User: The target is Phage associated protein.

Target sequence: MQVLLGEDFKRALKNYPKEDRRKIAEFIAHVQQNGLSGLPGRNKSSDNVPADDPQWLEKVRFAQRHNLWHYHIGIPKYNGGRYGDLTSAYILHYTLCDGFIKIIGFDRHPPFILPDIPK

Starting nanobody, numbered sequentially along the chain: AVQLQASGGGFVQPGGSLRLSCAASGFTSSIGVMGWFRQAPGKEREFVSAIILALDYAYYADSVKGRFTISRDNSKNTVYLQMNSLRAEDTATYYCAAANKIYVRRINAKDVDYWGQGTQVTVSS

The two are predicted to dock like this:
């Protein structure tokens, strides 16, 4: 599966610690070799919006329109869970497309905030 | 279009060192990875090393790991290949290569979008 980087995300990478960039490269390598299967961290559609979110419907529609997903990348570390559902303070936001993903963001989670979709 | 200009080849004794340079010009914002391939006479062009520009992440063919180091100039679209502990089997024409897509740990010649001119490296007693 191919992996693309959104332009804003690509520019932001210059400001990240080398260790975080290494973990992002390892995620990309995994996806290229295995697709989205066998990932250690929680990987979910971002249409799984908390039921009490006052913008629930808007967020669900936005996530579905853009095929938006988020992945717990293990940054700074995995905080717990079982393999395949480990959580971390930081996640990658990506769009899932036919034959590729596009990484568009890197944020804390929680809170549940959807990223802008770059051009 | 992207143009790649390689330099730094030459003649060196076994155990010696050389440093190759590759400068990218043109529409370089599209480049995801830059690297080096080499081709000895009668052989296919083979992967040597690459660096993912946005991640500053380097990787190497097993045959050169520990002896070669790829790096980049933070202010320019230039990559370097520091080749240490050179051996006769390192004798080849070295080609700078770039691809728009990101490839990690593995890139094949068919995945390369832009090739530079070759620069000759000769390691001989």
């Amino acid at each position: 599966m191919q992996v693309l980087l959104g332009e804003d995300f690509k520019r932001a990478l210059k400001n990240y610690p080398k260790e975080d960039r290494r973990k992002i490269a390892e995620f990309i390598a995994h996806v290229q070799q295995n697709g989205l299967s066998g990932l250690p961290g929680r990987n979910k559609s971002s249409d799984n919006v908390p039921a009490d979110d006052p913008q629930w419907l808007e967020k669900v529609r936005f996530a579905q329109r853009h095929n938006l997903w988020h992945y717990h990348i293990g940054i700074p570390k995995y905080n717990g869970g079982r393999y395949g559902d480990l959580t971390s303070a930081y996640i990658l936001h990506y769009t899932l497309c036919d034959g590729f993903i596009k990484i568009i963001g890197f944020d804390r989670h929680p809170p549940f905030i959807l990223p802008d979709i770059p051009k | 279009a992207v143009q790649l200009q390689a330099s730094g080849g030459g003649f060196v004794q076994p155990g010696g060192s050389l440093r190759l340079s590759c400068a990218a010009s043109g529409f370089t914002s599209s480049i995801g990875v830059m690297g080096w391939f080499r081709q000895a006479p009668g052989k296919e062009r083979e992967f040597v090393s690459a660096i993912i520009l946005a991640l500053d992440y380097a990787y190497y063919a097993d045959s050169v790991k520990g002896r070669f180091t790829i790096s980049r100039d933070n202010s320019k679209n230039t990559v370097y290949l520091q080749m240490n502990s050179l051996r006769a089997e390192d004798t080849a024409t070295y080609y700078c290569a770039a691809a728009n897509k990101i490839y990690v740990r593995r890139i094949n010649a068919k995945d390369v979008d832009y090739w530079g001119q070759g620069t000759q490296v000769t390691v001989s007693s």

Model: All structures and binding changes here are computed predictions, with no measurement to confirm them.

User: The first trial is D56E in the binder. Would you keep it or drop it?

Model: Either way; predicted binding hardly shifts. D56, in CDR2, only grazes target R21, and the longer glutamate does the same with the same charge. Binder L55 gains a backbone hydrogen bond to target R21, without evident benefit. The starting design remains the baseline.

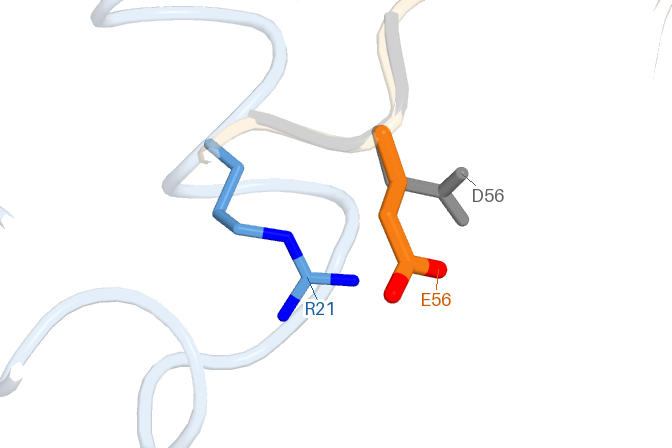
D56E beside target R21, with the old side chain in gray, the new one in orange and the target in blue. The close-ups each come from a single predicted structure, whose polar contacts are dashed; a bond that most other predictions lack is treated as absent in the text.

User: Is it correct to say that L55Y outperforms the baseline?

Model: No; it is predicted to underperform by a wide margin. L55, in CDR2, nestles against the target's helical residues L13, R21, I24 and A25. With tyrosine, the binder cannot be placed reliably, so its new contacts are unknown. A rigid ring tipped with a hydroxyl may be too bulky for a spot that accommodates leucine. L55 stays.

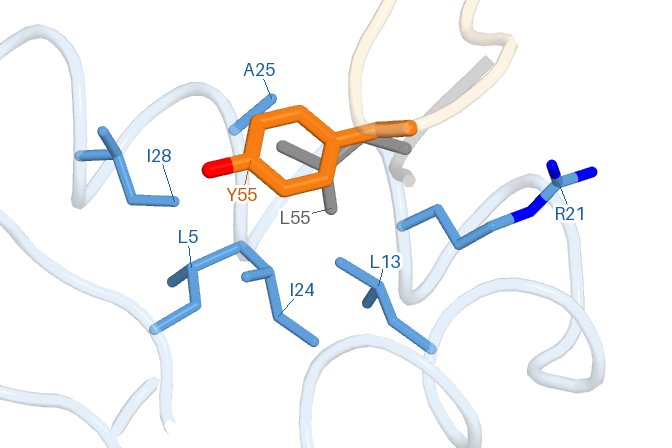
L55Y among target L5, L13, R21, I24, A25 and I28.

User: What is the expected affinity change for Y57F?

Model: A decrease. Y57, in CDR2, lies against target R22 and A25, while the phenylalanine variant has no dependable bound position. The swap removes only the hydroxyl, which suggests that this polar tip is useful, though no hydrogen bond from it appears to explain the loss. The baseline keeps tyrosine.

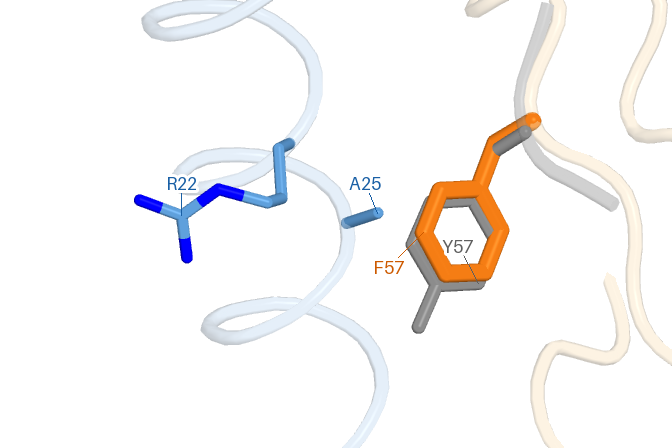
Y57F with target R22 and A25.

User: Would you keep R105K or drop it?

Model: Either way; modelled binding is about level. R105, in CDR3, rests on target A29, and lysine preserves that contact. Both side chains are long, flexible and positive, so they probably present much the same surface to the small alanine. The swap is not carried forward.

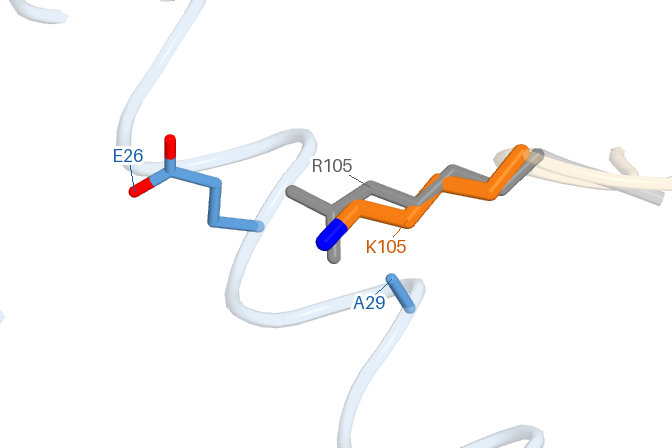
R105K near target E26 and A29.

User: Does L55E bind the target better than the baseline?

Model: No; its predicted binding is far weaker. Leucine's packing against target L13, R21, I24 and A25 gives way to an uncertain placement. An acid might seem a natural partner for that arginine, but the rest of the patch is nonpolar, and burying a charge there is likely costly. The swap is discarded.

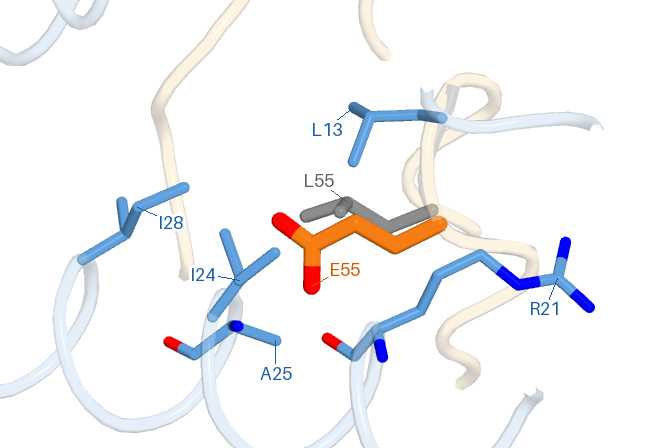
L55E laid onto the baseline's pose, with target L13, R21, I24, A25 and I28.

User: What change in affinity should I expect from V104P?

Model: A predicted decrease. V104, in CDR3, packs against target I28 and A29 and makes a backbone hydrogen bond to target Q32. The variant's binding geometry is unresolved. Proline restricts the backbone and lacks an amide hydrogen, so it may disturb the loop's shape or that bond. Valine stays.

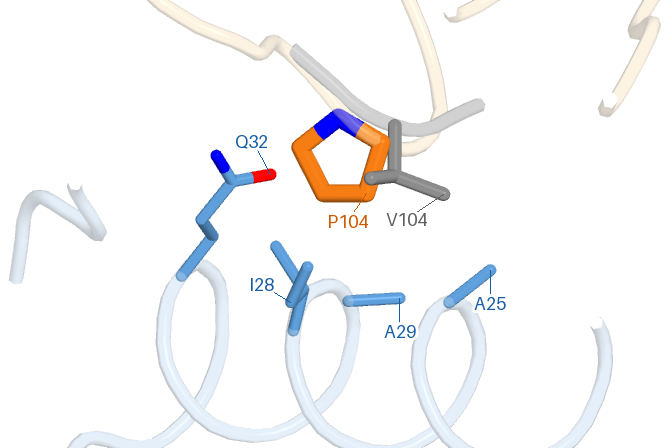
V104P superimposed on the baseline's pose, beside target A25, I28, A29 and Q32.

User: Is K101L one to keep or to drop?

Model: Keep it; predicted binding improves. K101, in CDR3, just brushes target Q2, while leucine brushes both Q2 and L4 on that target strand. A nonpolar side chain may be a better neighbor for the target's leucine, although such light contacts offer only a partial explanation. K101L enters the baseline.

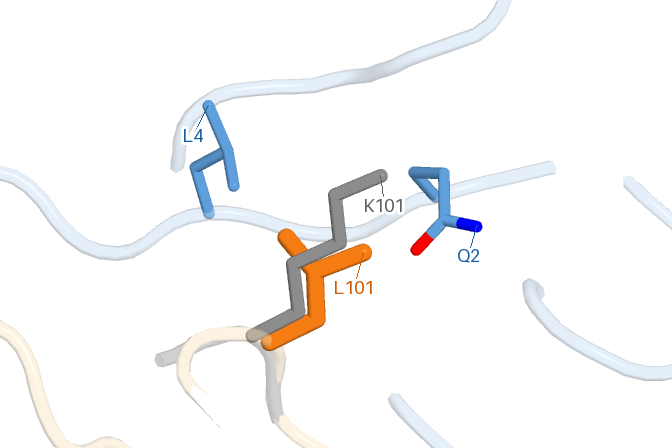
K101L next to target Q2 and L4.

User: Is it fair to say that I52V outperforms this baseline?

Model: Yes; it is predicted to bind better. Neither isoleucine nor valine at this CDR2 position keeps a lasting contact with the target, so the contacts do not explain the gain. Trimming a carbon might help the loop settle, but that is conjecture. The baseline becomes I52V/K101L.

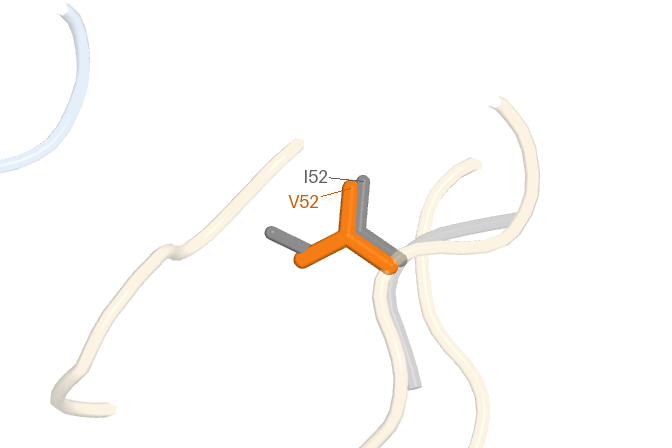
I52V, with no target residue near enough to be drawn.

User: What is the expected affinity change for L101Y?

Model: A large decrease. Binder L101 only skims target Q2 and L4, whereas tyrosine packs against L4 more fully. That closer contact does not account for the loss. Perhaps accommodating the ring strains CDR3, and in any case more contact need not mean a better design. L101 is retained.

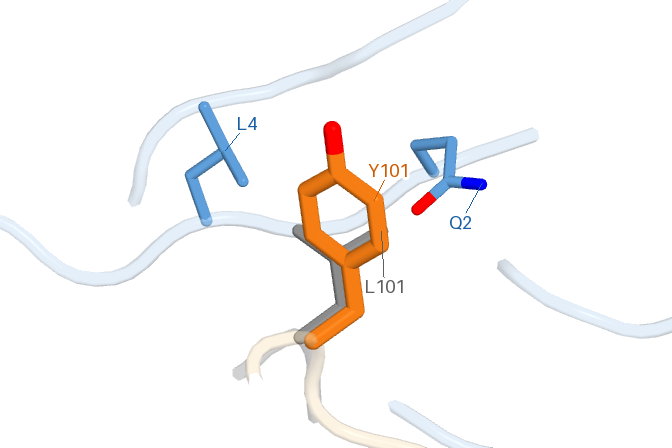
L101Y alongside target Q2 and L4.

User: Would you keep or drop V104L?

Model: Drop it; computed binding suffers badly. In the current baseline, V104 sits against target A25, I28 and A29, with its backbone bonded to target Q32. Leucine yields no trustworthy arrangement of the complex. Since both residues are hydrophobic, shape is the likely problem: the longer side chain may not fit so close to the helix.

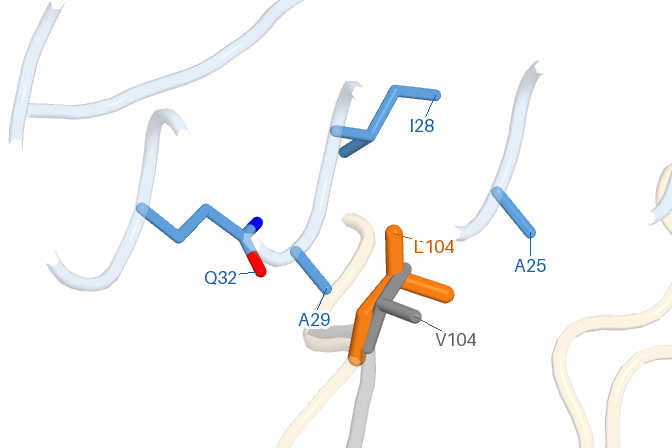
V104L with target A25, I28, A29 and Q32.

User: Does I102S outperform the baseline?

Model: No; it falls far behind in the predictions. I102, in CDR3, leans on target L5 and forms a backbone hydrogen bond to target Q32. With serine, where the binder sits becomes unclear. Serine could in principle make the same backbone bond, so losing the hydrophobic side chain is the more plausible cause. Isoleucine stays.

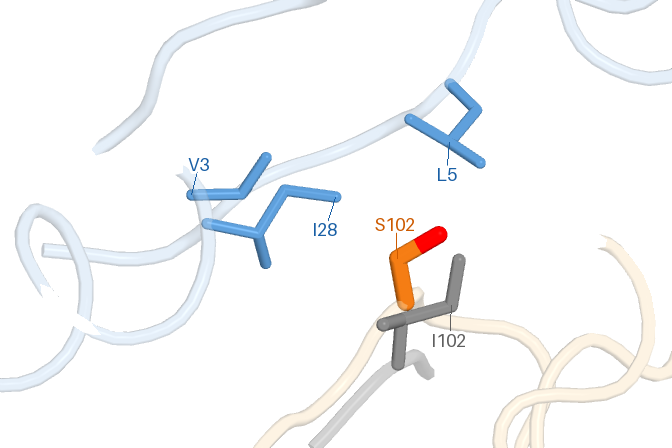
I102S near target V3, L5 and I28.

User: How is affinity expected to change with R105N?

Model: It is expected to increase. Binder R105 rests on target A29, which the shorter, neutral asparagine scarcely reaches. Meanwhile, binder L55 gains a backbone hydrogen bond to target R21. The binder may seat itself better, but the same bond appears with D56E without a gain, so it is not a sufficient explanation. The baseline is now I52V/K101L/R105N.

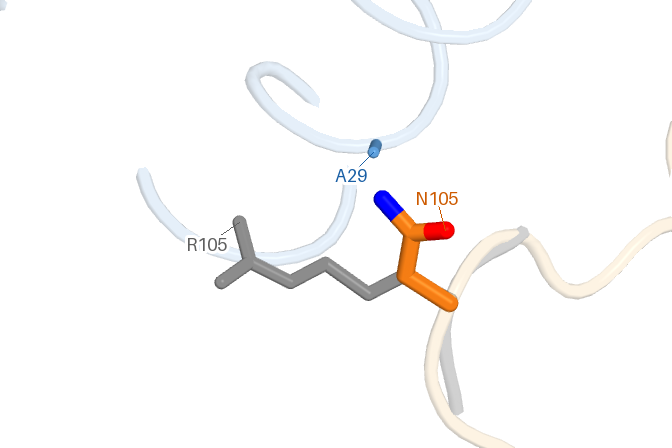
R105N beside target A29.

User: Should L55W be kept or dropped?

Model: Dropped; predicted binding falls steeply. Binder L55 now combines its packing against target L13, R21, I24 and A25 with the backbone bond to R21. Tryptophan leaves the complex without a reliable structure. As with tyrosine, the likely reading is that a broad aromatic ring does not fit this patch.

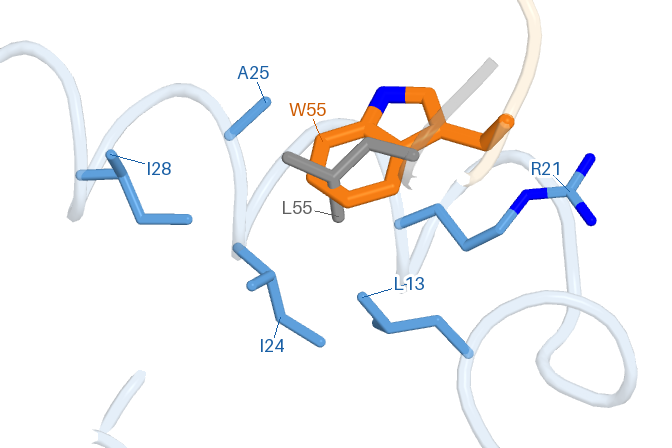
L55W among target L13, R21, I24, A25 and I28.

User: Is it correct that V104K outperforms the baseline?

Model: No; it is modelled as binding much more weakly. Valine covers target A25, I28 and A29 while its backbone bonds to target Q32, and the lysine variant finds no convincing placement. A long, charged side chain probably suits neither the space nor the nonpolar surface. The baseline is unchanged.

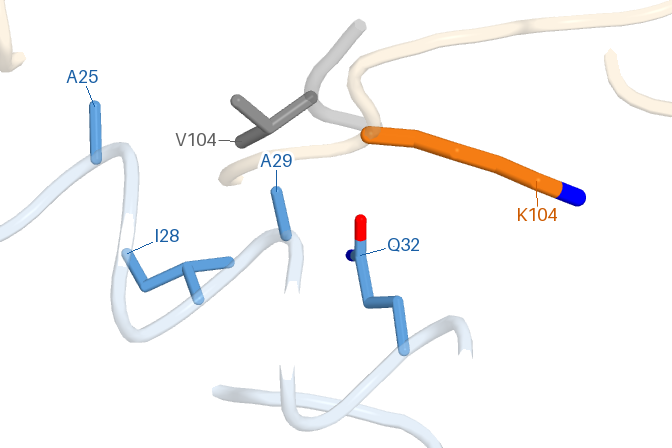
V104K laid onto the baseline's pose, with target A25, I28, A29 and Q32.

User: What affinity change is expected for I102R?

Model: A large predicted drop. Isoleucine supplies packing against target L5 and a backbone bond to target Q32, but arginine leaves the binder's position too uncertain to assign contacts. Unlike serine, arginine has plenty of bulk, so size alone is apparently not enough, and its charge may sit poorly beside the target's leucine. I102 remains.

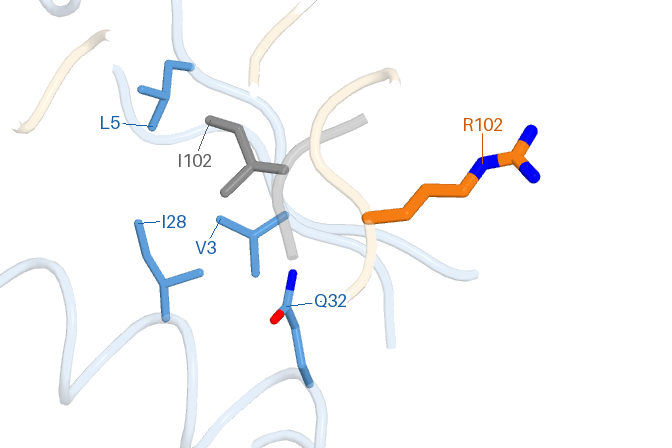
I102R overlaid on the baseline's pose, near target V3, L5, I28 and Q32.

User: Would you keep L55V or drop it?

Model: Drop it; modelled binding suffers greatly. Valine retains leucine's contacts with target L13 and A25 and the backbone bond to target R21, but no longer packs against R21 or I24. Binder A54 also loses its contact with target K10. Valine seems too short to fill the site, even though it is nonpolar.

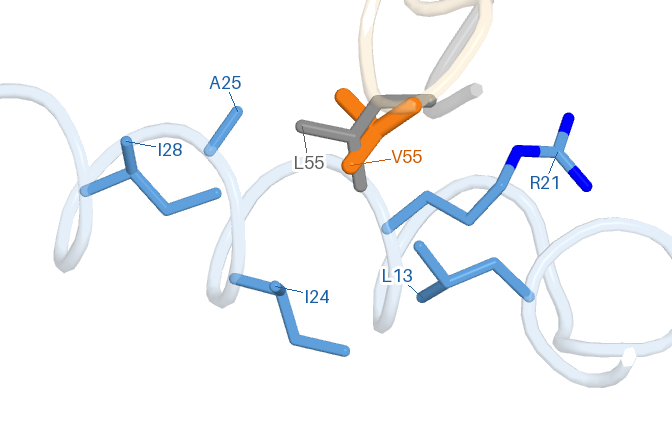
L55V with target L13, R21, I24, A25 and I28.

User: Does I102M do better than the baseline?

Model: No; it is predicted to do far worse. Methionine keeps isoleucine's contact with target L5 and the backbone bond to target Q32, and also reaches target I28. However, binder L55 stops packing against target R21. The longer, more flexible chain may shift the binder at CDR2's expense, though these modest contact changes leave the size of the loss unexplained. The swap is set aside.

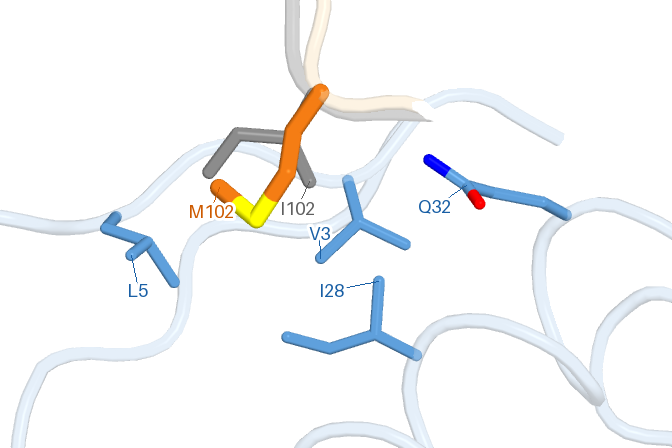
I102M among target V3, L5, I28 and Q32.

User: Which design is best overall?

Model: I52V/K101L/R105N, which is predicted to bind far better than the starting nanobody and has a confidently modelled interface.

Final sequence: AVQLQASGGGFVQPGGSLRLSCAASGFTSSIGVMGWFRQAPGKEREFVSAIVLALDYAYYADSVKGRFTISRDNSKNTVYLQMNSLRAEDTATYYCAAANLIYVNRINAKDVDYWGQGTQVTVSS

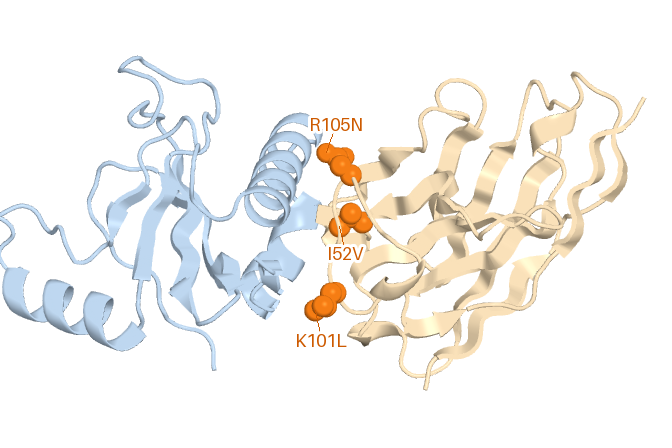
The whole final complex, with the target in pale blue, the binder in pale orange and the I52V/K101L/R105N side chains as orange spheres.

User: What does this target want from a binder?

Model: The predictions favor closely fitted aliphatic side chains on a largely nonpolar surface. In CDR2, they favor leucine at 55, against target L13, R21, I24 and A25, with a backbone bond to R21. Beside it, binder A54 meets target K10, and tyrosine is preferred to phenylalanine at 57, against target R22 and A25. In CDR3, they favor isoleucine at 102 against target L5 and valine at 104 against target A25, I28 and A29, both with backbone bonds to target Q32.

The predicted gains come from outside that core, at binder positions that end up touching the target lightly or not at all: valine at 52, leucine at 101 and asparagine at 105. The predictions argue against the charged residues tried at 55, 102 and 104, aromatic rings at 55 or 101, serine at 102 and proline at 104. They also strongly disfavor the seemingly mild L55V, I102M and V104L, which suggests that the core needs a particular shape as well as hydrophobicity.